# Shaping an antibody interface against a DUF6922 protein

The starting design was an antibody Fv modelled against a largely helical surface of a DUF6922 domain-containing protein from Candidatus Roizmanbacteria. All structures and binding effects described here were inferred by computation, not observed. Numbering runs sequentially along each chain.

Target: MPNSLPLGFQKYFWDTDLKIINPKKNAVYVVERLLEWGDAKTIHWLENAYGRTYLKKIIIKTRRLSPKSANFYAHFYLINPKRILCLQKGFPQKQRTIWNRWVN

Starting design: VH: EVKLVESEGGLVQPGSSMKFSCTASGFSIENNANAWVRQVPGKGLEWVANIYRFGGSVDYLDSLKSRFIISRDNAKNILYLQMSSLKSEDTATYYCARLGYSRVMDYWGQGTTLTVSS VL: DIVMTQSQKFMSTSVGDRVSVTCKASQNVLGYLAWYQQKPGQSPKALIYSASSRYSGVPDRFTGSGSGTDFTLTINNVQSEDLAYFCQQSFANDWTFGGGTKLEIK

Predicted structure:
Amino acid sequence: MPNSLPLGFQKYFWDTDLKIINPKKNAVYVVERLLEWGDAKTIHWLENAYGRTYLKKIIIKTRRLSPKSANFYAHFYLINPKRILCLQKGFPQKQRTIWNRWVN
Amino acid sequence: EVKLVESEGGLVQPGSSMKFSCTASGFSIENNANAWVRQVPGKGLEWVANIYRFGGSVDYLDSLKSRFIISRDNAKNILYLQMSSLKSEDTATYYCARLGYSRVMDYWGQGTTLTVSS
Amino acid sequence: DIVMTQSQKFMSTSVGDRVSVTCKASQNVLGYLAWYQQKPGQSPKALIYSASSRYSGVPDRFTGSGSGTDFTLTINNVQSEDLAYFCQQSFANDWTFGGGTKLEIK
């Protein structure tokens, strides 16, 4: 199907039914989720679906990559780490501050 | 099964424009990334451009991006290459291709020849 | 741009031989290396992706190896239709091809 994700990707979208995700309309959401949680096969799919220019743009400006993932993609795509928001000094390391309050 | 057929080539003068079409069968242009590659006489293969499935994303060889435009018509299952301000170094056989896994062109058309005479 | 060098333009061989076609990249391509075959008057056909993985339908007599900057396509049991081989890197922004290696079948 032209506007659907591979069925094997459901595990990466624990909060949403895969069938309602449109990789064309929801491109940023799909890319950010798969870059953080996916594997090598998922990265190959992303590159064929969106291309390197779009992926590099998302990696640079996203607020949703862990430092480990962001460092990997900086090396993988030859991006100056200083250009990546998630790697900048002072960037919040825990996006789950509200969650941590509830756990306490 | 998978087949790609480029439109007829031609002989044009420098500074001219030309548009190639590529009709795909056995697969959907919309469901795949696609490419143009050219084979320059005596020099070999040169990647030209990719068009991807989503995000409106395209990639070009840097030296060509100001003059060449890749596009597609998903309903007609046709890939296009619009070329402007043609130069003698653009003389080549142009292939359309399907972009497979790991950034490899897995199916190629038979090719169409553009000659830009000085 | 990353320059892909196939230092041997021609290689003499005989049917049934084992030959190795080499390709050197001017910098690390992180395994984004493909091999294509092209017969006279035909368009290229993909053989190998990711340096060592065969495309569907490609006979196992074709083996890709190497990493970093040095890559090899090994062709076992050379056949009379085996003619020209090109490497391609797709790591950098501008994808580039080697100049090709033609087999001269004796």

CDR-H2 lay across the end of a target helix. VH Tyr52 rested on target Tyr50 and Gly51, while VH Phe54 nestled among target Pro23, Lys24, Trp45, Ala49 and Tyr50. CDR-H3 engaged target Glu47 and Asn48, and VL reached target Arg52, Phe76 and Leu78.

## CDR-L3 and the neighbouring VH loops

The first candidate changed VL alanine 92 to glycine and was predicted to be advantageous. Alanine had only grazed target Arg52, whereas the glycine backbone hydrogen-bonded to it, perhaps because glycine allows conformations that other residues resist. VH Tyr52 also gained contact with target Asn48. This became the working design, the basis for further replacements and comparisons.

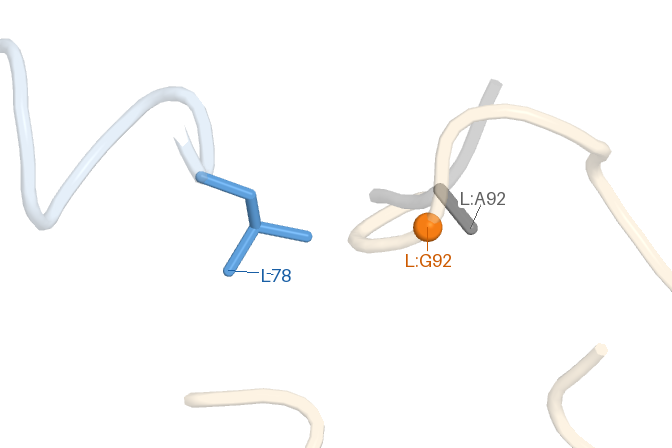
VL alanine 92 to glycine near target Leu78, with the old side chain gray, the new residue orange and the target blue. The close-ups each come from a single predicted structure, whose polar contacts are dashed; the text goes by what most predictions agree on, which may be fewer bonds.

Combining VH phenylalanine 54 to alanine with VL asparagine 93 to valine was predicted to be severely damaging. No reliable pose emerged. Alanine lacked the ring that had lain against target Trp45 and its neighbours, and valine could not reproduce asparagine's hydrogen bond to target Lys56. Either loss could have been responsible.

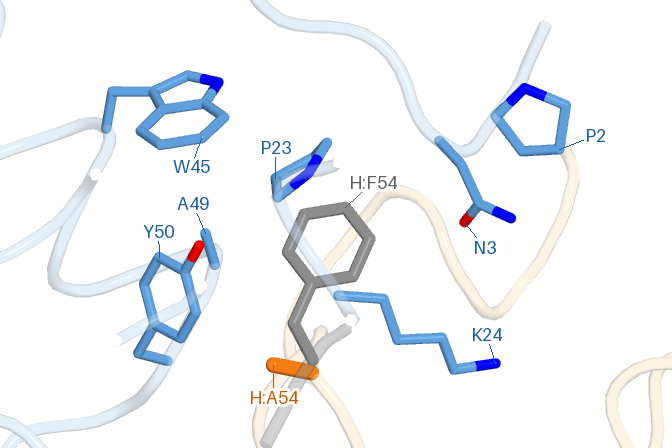
VH phenylalanine 54 to alanine, laid onto the earlier pose beside target Pro23, Trp45 and Tyr50.

A candidate carrying VH tyrosine 101 to phenylalanine and VL asparagine 93 to isoleucine greatly underperformed in silico and could not be placed with confidence. Phenylalanine retained a ring like the one that had met target His44, so suspicion fell more on the nonpolar isoleucine near target Lys56, although neither replacement was tested alone.

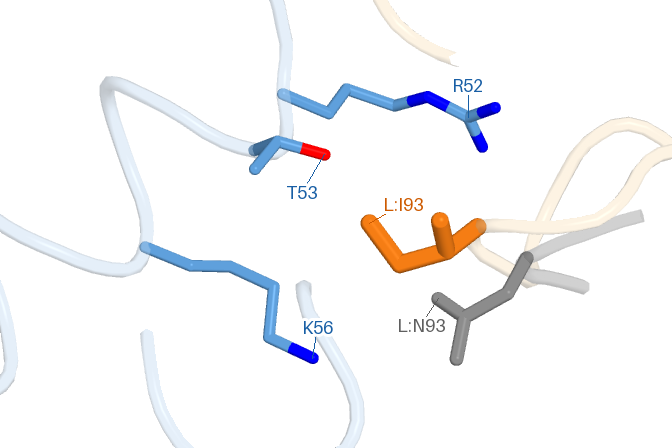
VL asparagine 93 to isoleucine, with target Arg52, Thr53 and Lys56.

Together, VH glycine 55 to leucine and VL phenylalanine 91 to tyrosine were expected to enhance affinity. Where glycine had made no lasting contact, leucine laid its nonpolar side chain against target Lys24, Ala27, Tyr50 and Tyr54. The tyrosine kept contact with target Leu78, added Phe76 and hydrogen-bonded to the His75 backbone, presumably through its hydroxyl. Either may have helped, and both entered the working design.

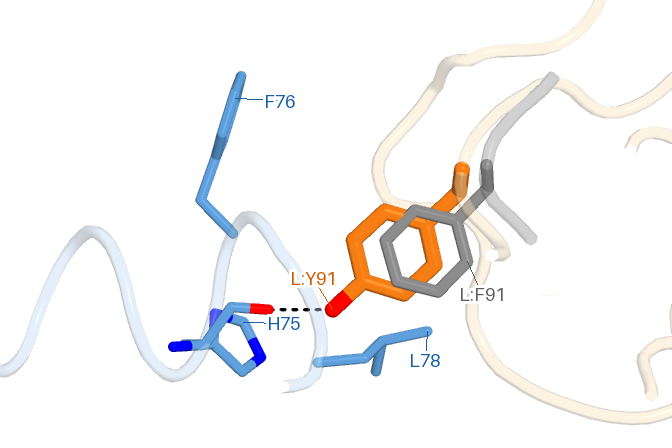
VL phenylalanine 91 to tyrosine, with target His75, Phe76 and Leu78.

## CDR-H2 and CDR-H3 along the target helix

On its own, VH tyrosine 52 to leucine was predicted to be highly damaging, and it left no dependable pose. The tyrosine had covered target Glu47, Asn48, Tyr50 and Gly51. A shorter, branched side chain probably could not match the fit of that flat ring over the helix end.

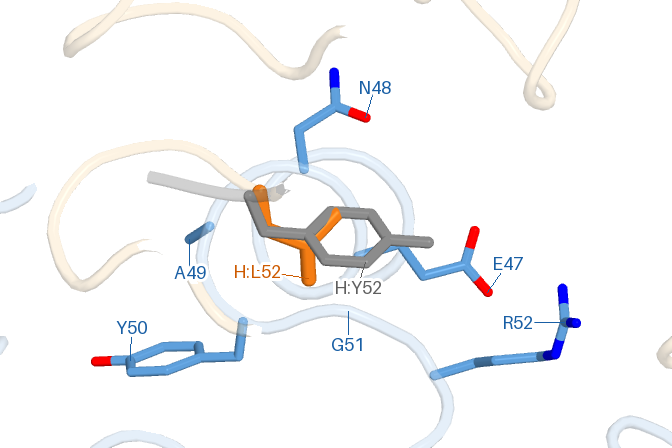
VH tyrosine 52 to leucine, laid onto the earlier pose beside target Glu47 through Arg52.

Pairing VH tyrosine 52 to arginine with VH leucine 55 to glycine was expected to reduce affinity sharply. The Fv adopted a different pose, with arginine lying along target Trp14 to Asp17 and bonding to the Trp14 backbone, while glycine made no stable contact. Removing both packing side chains apparently cost CDR-H2 its fit at the original site.

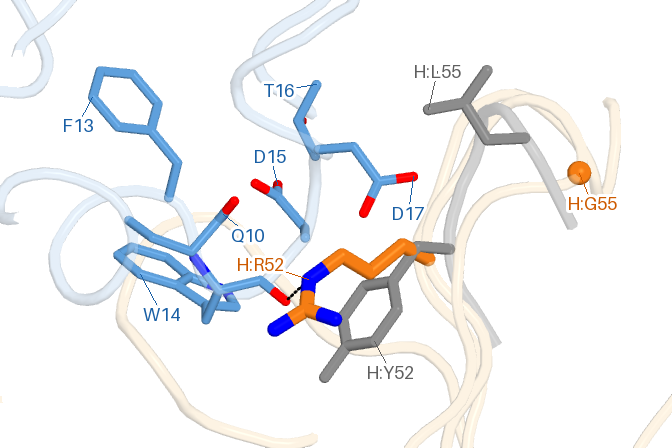
VH tyrosine 52 to arginine and leucine 55 to glycine, with the old binder laid onto the new pose near target Trp14 through Asp17.

VH arginine 103 to asparagine, made with VL tyrosine 32 to proline, was predicted to be tolerated, with no gain to carry forward. The arginine's salt bridge to target Glu47 disappeared, as did the tyrosine's packing against target Phe76 and some contacts elsewhere. The contacts did not explain why these losses cost so little.

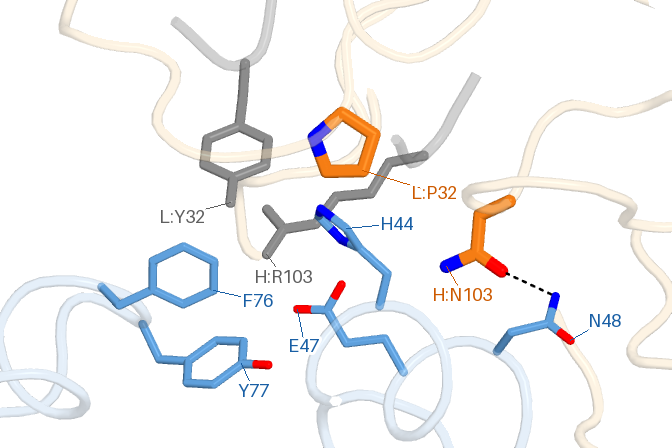
VH arginine 103 to asparagine and VL tyrosine 32 to proline, with target Glu47, Asn48 and Phe76.

The candidate with VH arginine 53 to glycine and VH aspartate 59 to tyrosine underperformed badly in silico, yielding no trustworthy pose. Arginine had formed backbone-to-backbone hydrogen bonds with target Asn48 and Ala49, and aspartate had bonded to target Thr53. Glycine may have loosened the loop, or tyrosine may have crowded a small polar site.

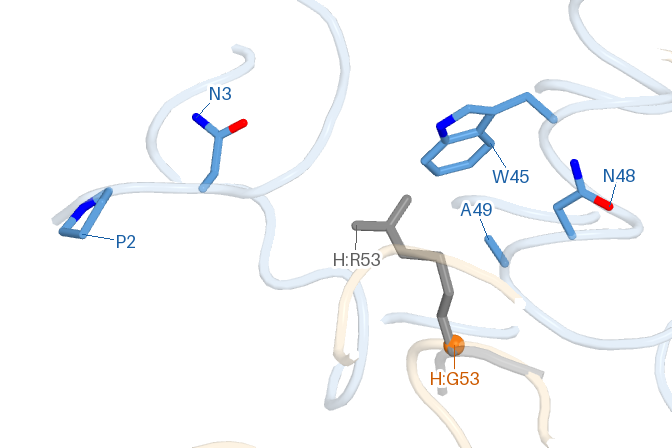
VH arginine 53 to glycine, with target Pro2, Asn48 and Ala49.

Changing VH tyrosine 101 to lysine left predicted affinity about the same, and the tyrosine stayed. Lysine gave up the packing against target His44 and merely brushed Asn48. Contacts shifted elsewhere, and a new backbone hydrogen bond from VL Tyr91 to target Arg52 may have offset the losses.

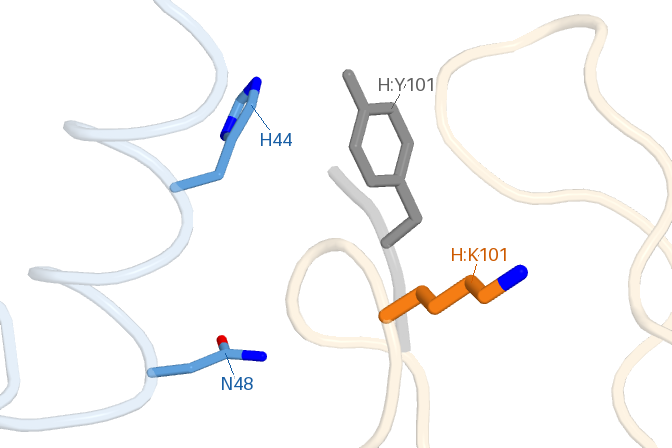
VH tyrosine 101 to lysine, with target His44 and Asn48.

Next door, VH serine 102 to glutamine was predicted to be neutral and was not kept. Serine had scarcely reached target His44, whereas the longer glutamine packed against it and formed a hydrogen bond. Such a bond may only repay the cost of immobilising and dehydrating a flexible polar side chain.

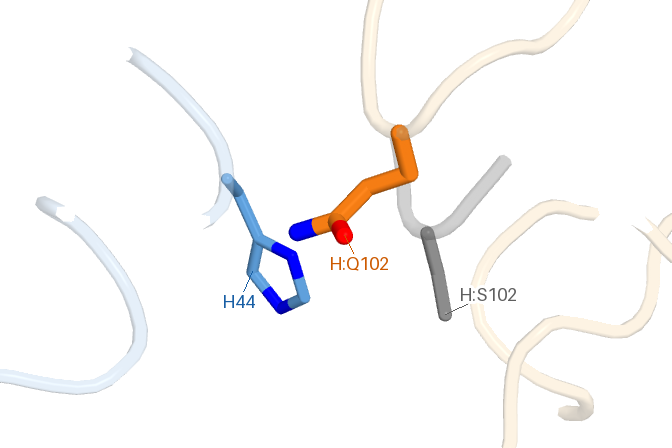
VH serine 102 to glutamine, with target His44.

## The CDR-H2 packing surface

VH leucine 55 to arginine, together with VL glycine 92 to aspartate, was expected to reduce affinity greatly. Arginine retained target Ala27, Tyr50 and Tyr54, even hydrogen-bonding to the last, but lost Lys24. Aspartate, like glycine, only skimmed target Arg52. A positive charge near target Lys24 or a less flexible CDR-L3 might have been the cause.

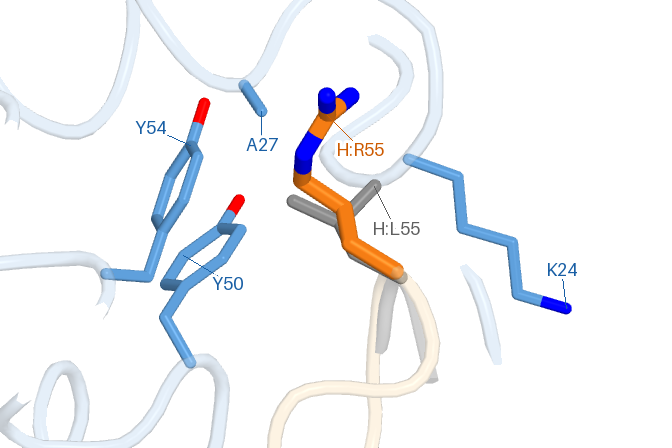
VH leucine 55 to arginine, with target Lys24, Ala27, Tyr50 and Tyr54.

Changing VH tyrosine 52 to aspartate and VL asparagine 93 to glycine was predicted to be very damaging. With no convincing pose, only the old contacts offered clues: a small charged group had replaced the ring over target Tyr50 and Gly51, and the side chain bonded to target Lys56 was gone.

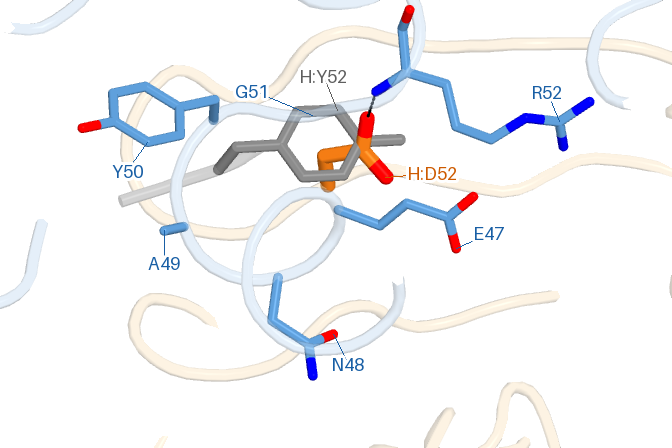
VH tyrosine 52 to aspartate, with target Glu47 through Arg52.

Another candidate joined VH tyrosine 52 to tryptophan with VH serine 102 to glycine, and it underperformed by a wide margin in silico. Tryptophan touched the same target residues as tyrosine, and glycine surrendered only a marginal contact with target His44. These contacts did not account for so large a drop.

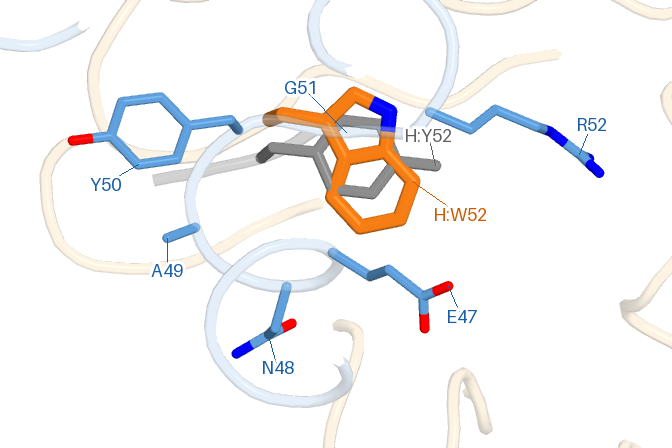
VH tyrosine 52 to tryptophan, with target Glu47 through Arg52.

VH phenylalanine 54 to tyrosine was predicted to be tolerated, without an advantage, so phenylalanine remained. The new ring kept the same packing partners, including target Trp45 and Tyr50, although the backbone hydrogen bond to target Ala49 lapsed. The site seemed to have room for a hydroxyl but no use for it.

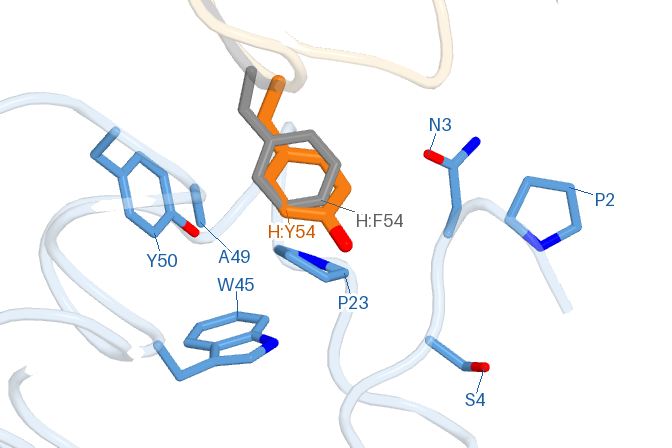
VH phenylalanine 54 to tyrosine, with target Pro23, Trp45, Ala49 and Tyr50.

The combination of VH tyrosine 52 to phenylalanine and VH serine 102 to aspartate was expected to reduce affinity steeply. Phenylalanine held target Tyr50 and Gly51 but lost Glu47 and Asn48, and VL Asn93 lost its backbone bond to target Arg52. Aspartate gained hydrogen bonds to target His44, though its charge may have been unwelcome near Glu47.

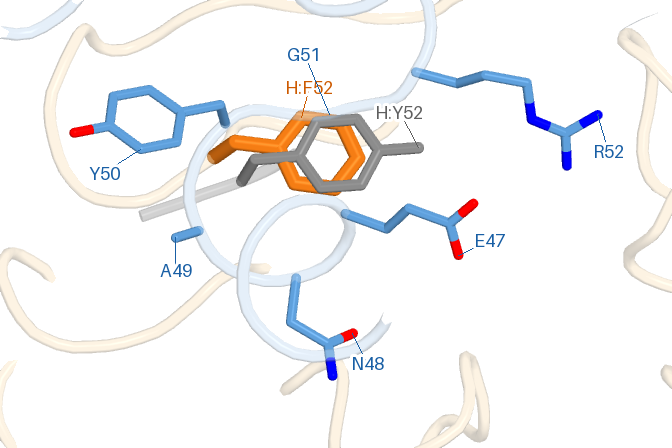
VH tyrosine 52 to phenylalanine, with target Glu47 through Arg52.

When VH tyrosine 52 to phenylalanine was paired instead with VL leucine 30 to phenylalanine, the candidate underperformed in silico, though less severely. The VH ring lost target Glu47, and VL residue 30 moved from target His75 to Phe76. The VH Arg103 salt bridge and the bond from VL Tyr91 to target His75 also vanished. Both pairings suggested a role for the VH Tyr52 hydroxyl, but neither isolated it.

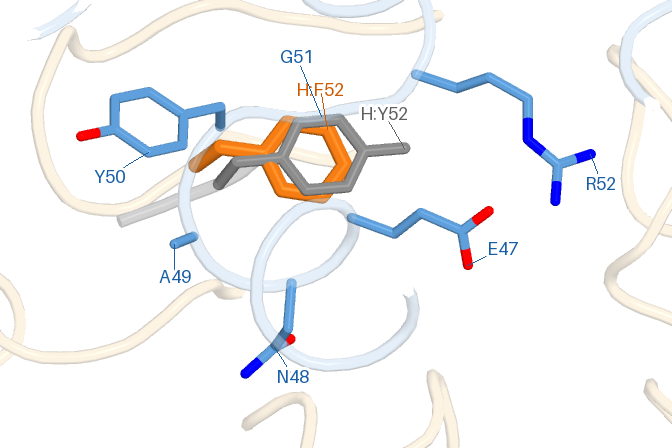
VH tyrosine 52 to phenylalanine in this pairing, beside target Glu47, Asn48, Tyr50 and Gly51.

## CDR-L3 beside target Arg52 and Lys56

A candidate with VL asparagine 93 to aspartate and VL aspartate 94 to glutamine outperformed the working design in silico, and both replacements were kept. The negative charge effectively moved from a position that hardly touched the target to one facing target Lys56, turning a hydrogen bond into a salt bridge. Glutamine made no persistent contact. Elsewhere, VH Glu30 paired with target Lys24, while the VH Arg103 salt bridge and the VL Tyr91 bond to target His75 were lost, suggesting that neither lost contact was essential.

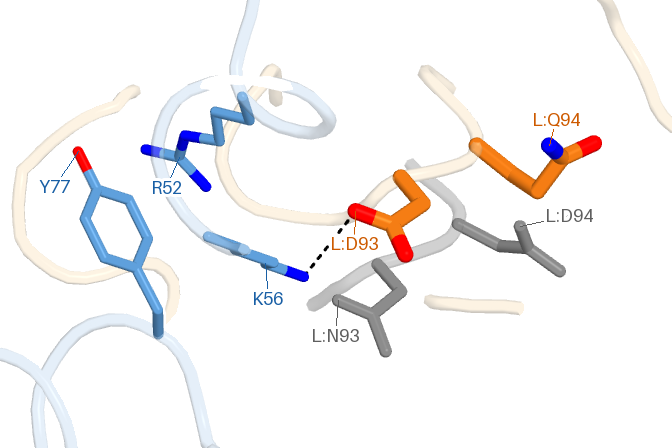
VL asparagine 93 to aspartate and aspartate 94 to glutamine, with target Arg52, Lys56 and Tyr77.

## The whole interface

That candidate was the best overall and far outperformed the starting design in silico. Its confidently modelled complex carried VH Leu55 and VL Tyr91, Gly92, Asp93 and Gln94.

Final design: VH: EVKLVESEGGLVQPGSSMKFSCTASGFSIENNANAWVRQVPGKGLEWVANIYRFLGSVDYLDSLKSRFIISRDNAKNILYLQMSSLKSEDTATYYCARLGYSRVMDYWGQGTTLTVSS VL: DIVMTQSQKFMSTSVGDRVSVTCKASQNVLGYLAWYQQKPGQSPKALIYSASSRYSGVPDRFTGSGSGTDFTLTINNVQSEDLAYFCQQSYGDQWTFGGGTKLEIK

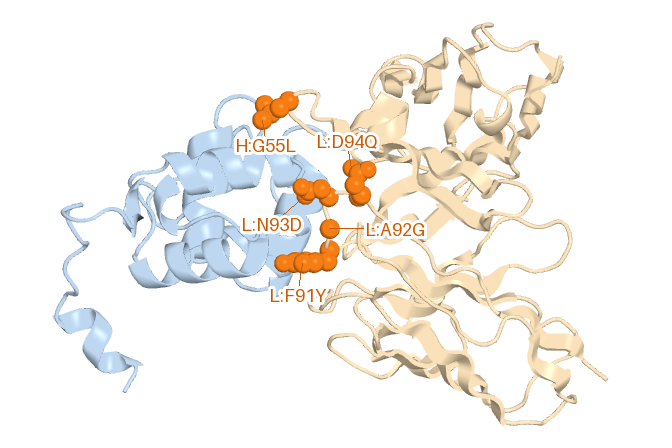
The final complex, with the target pale blue, the binder pale orange and side chains that differ from the start as orange spheres.

The predictions favored a binder anchored by CDR-H2, with tyrosine at VH 52 over the helix end, phenylalanine or tyrosine at VH 54 beside target Trp45, and leucine at VH 55 against target Ala27 and Tyr54. VH Arg53 and Asp59 supplied supporting hydrogen bonds. In VL, they favored tyrosine at 91, glycine at 92 and a small polar side chain at 93 facing target Lys56, preferably aspartate accompanied by Gln94. VH 101 to 103 appeared more permissive.

The predictions argued against replacing VH Tyr52, since every candidate that did so fell behind, even with another aromatic ring. On the weaker evidence of paired replacements, they also discouraged glycine at VH 53, alanine at VH 54, arginine at VH 55, a bulky ring at VH 59, aspartate at VL 92, and a nonpolar or absent side chain at VL 93.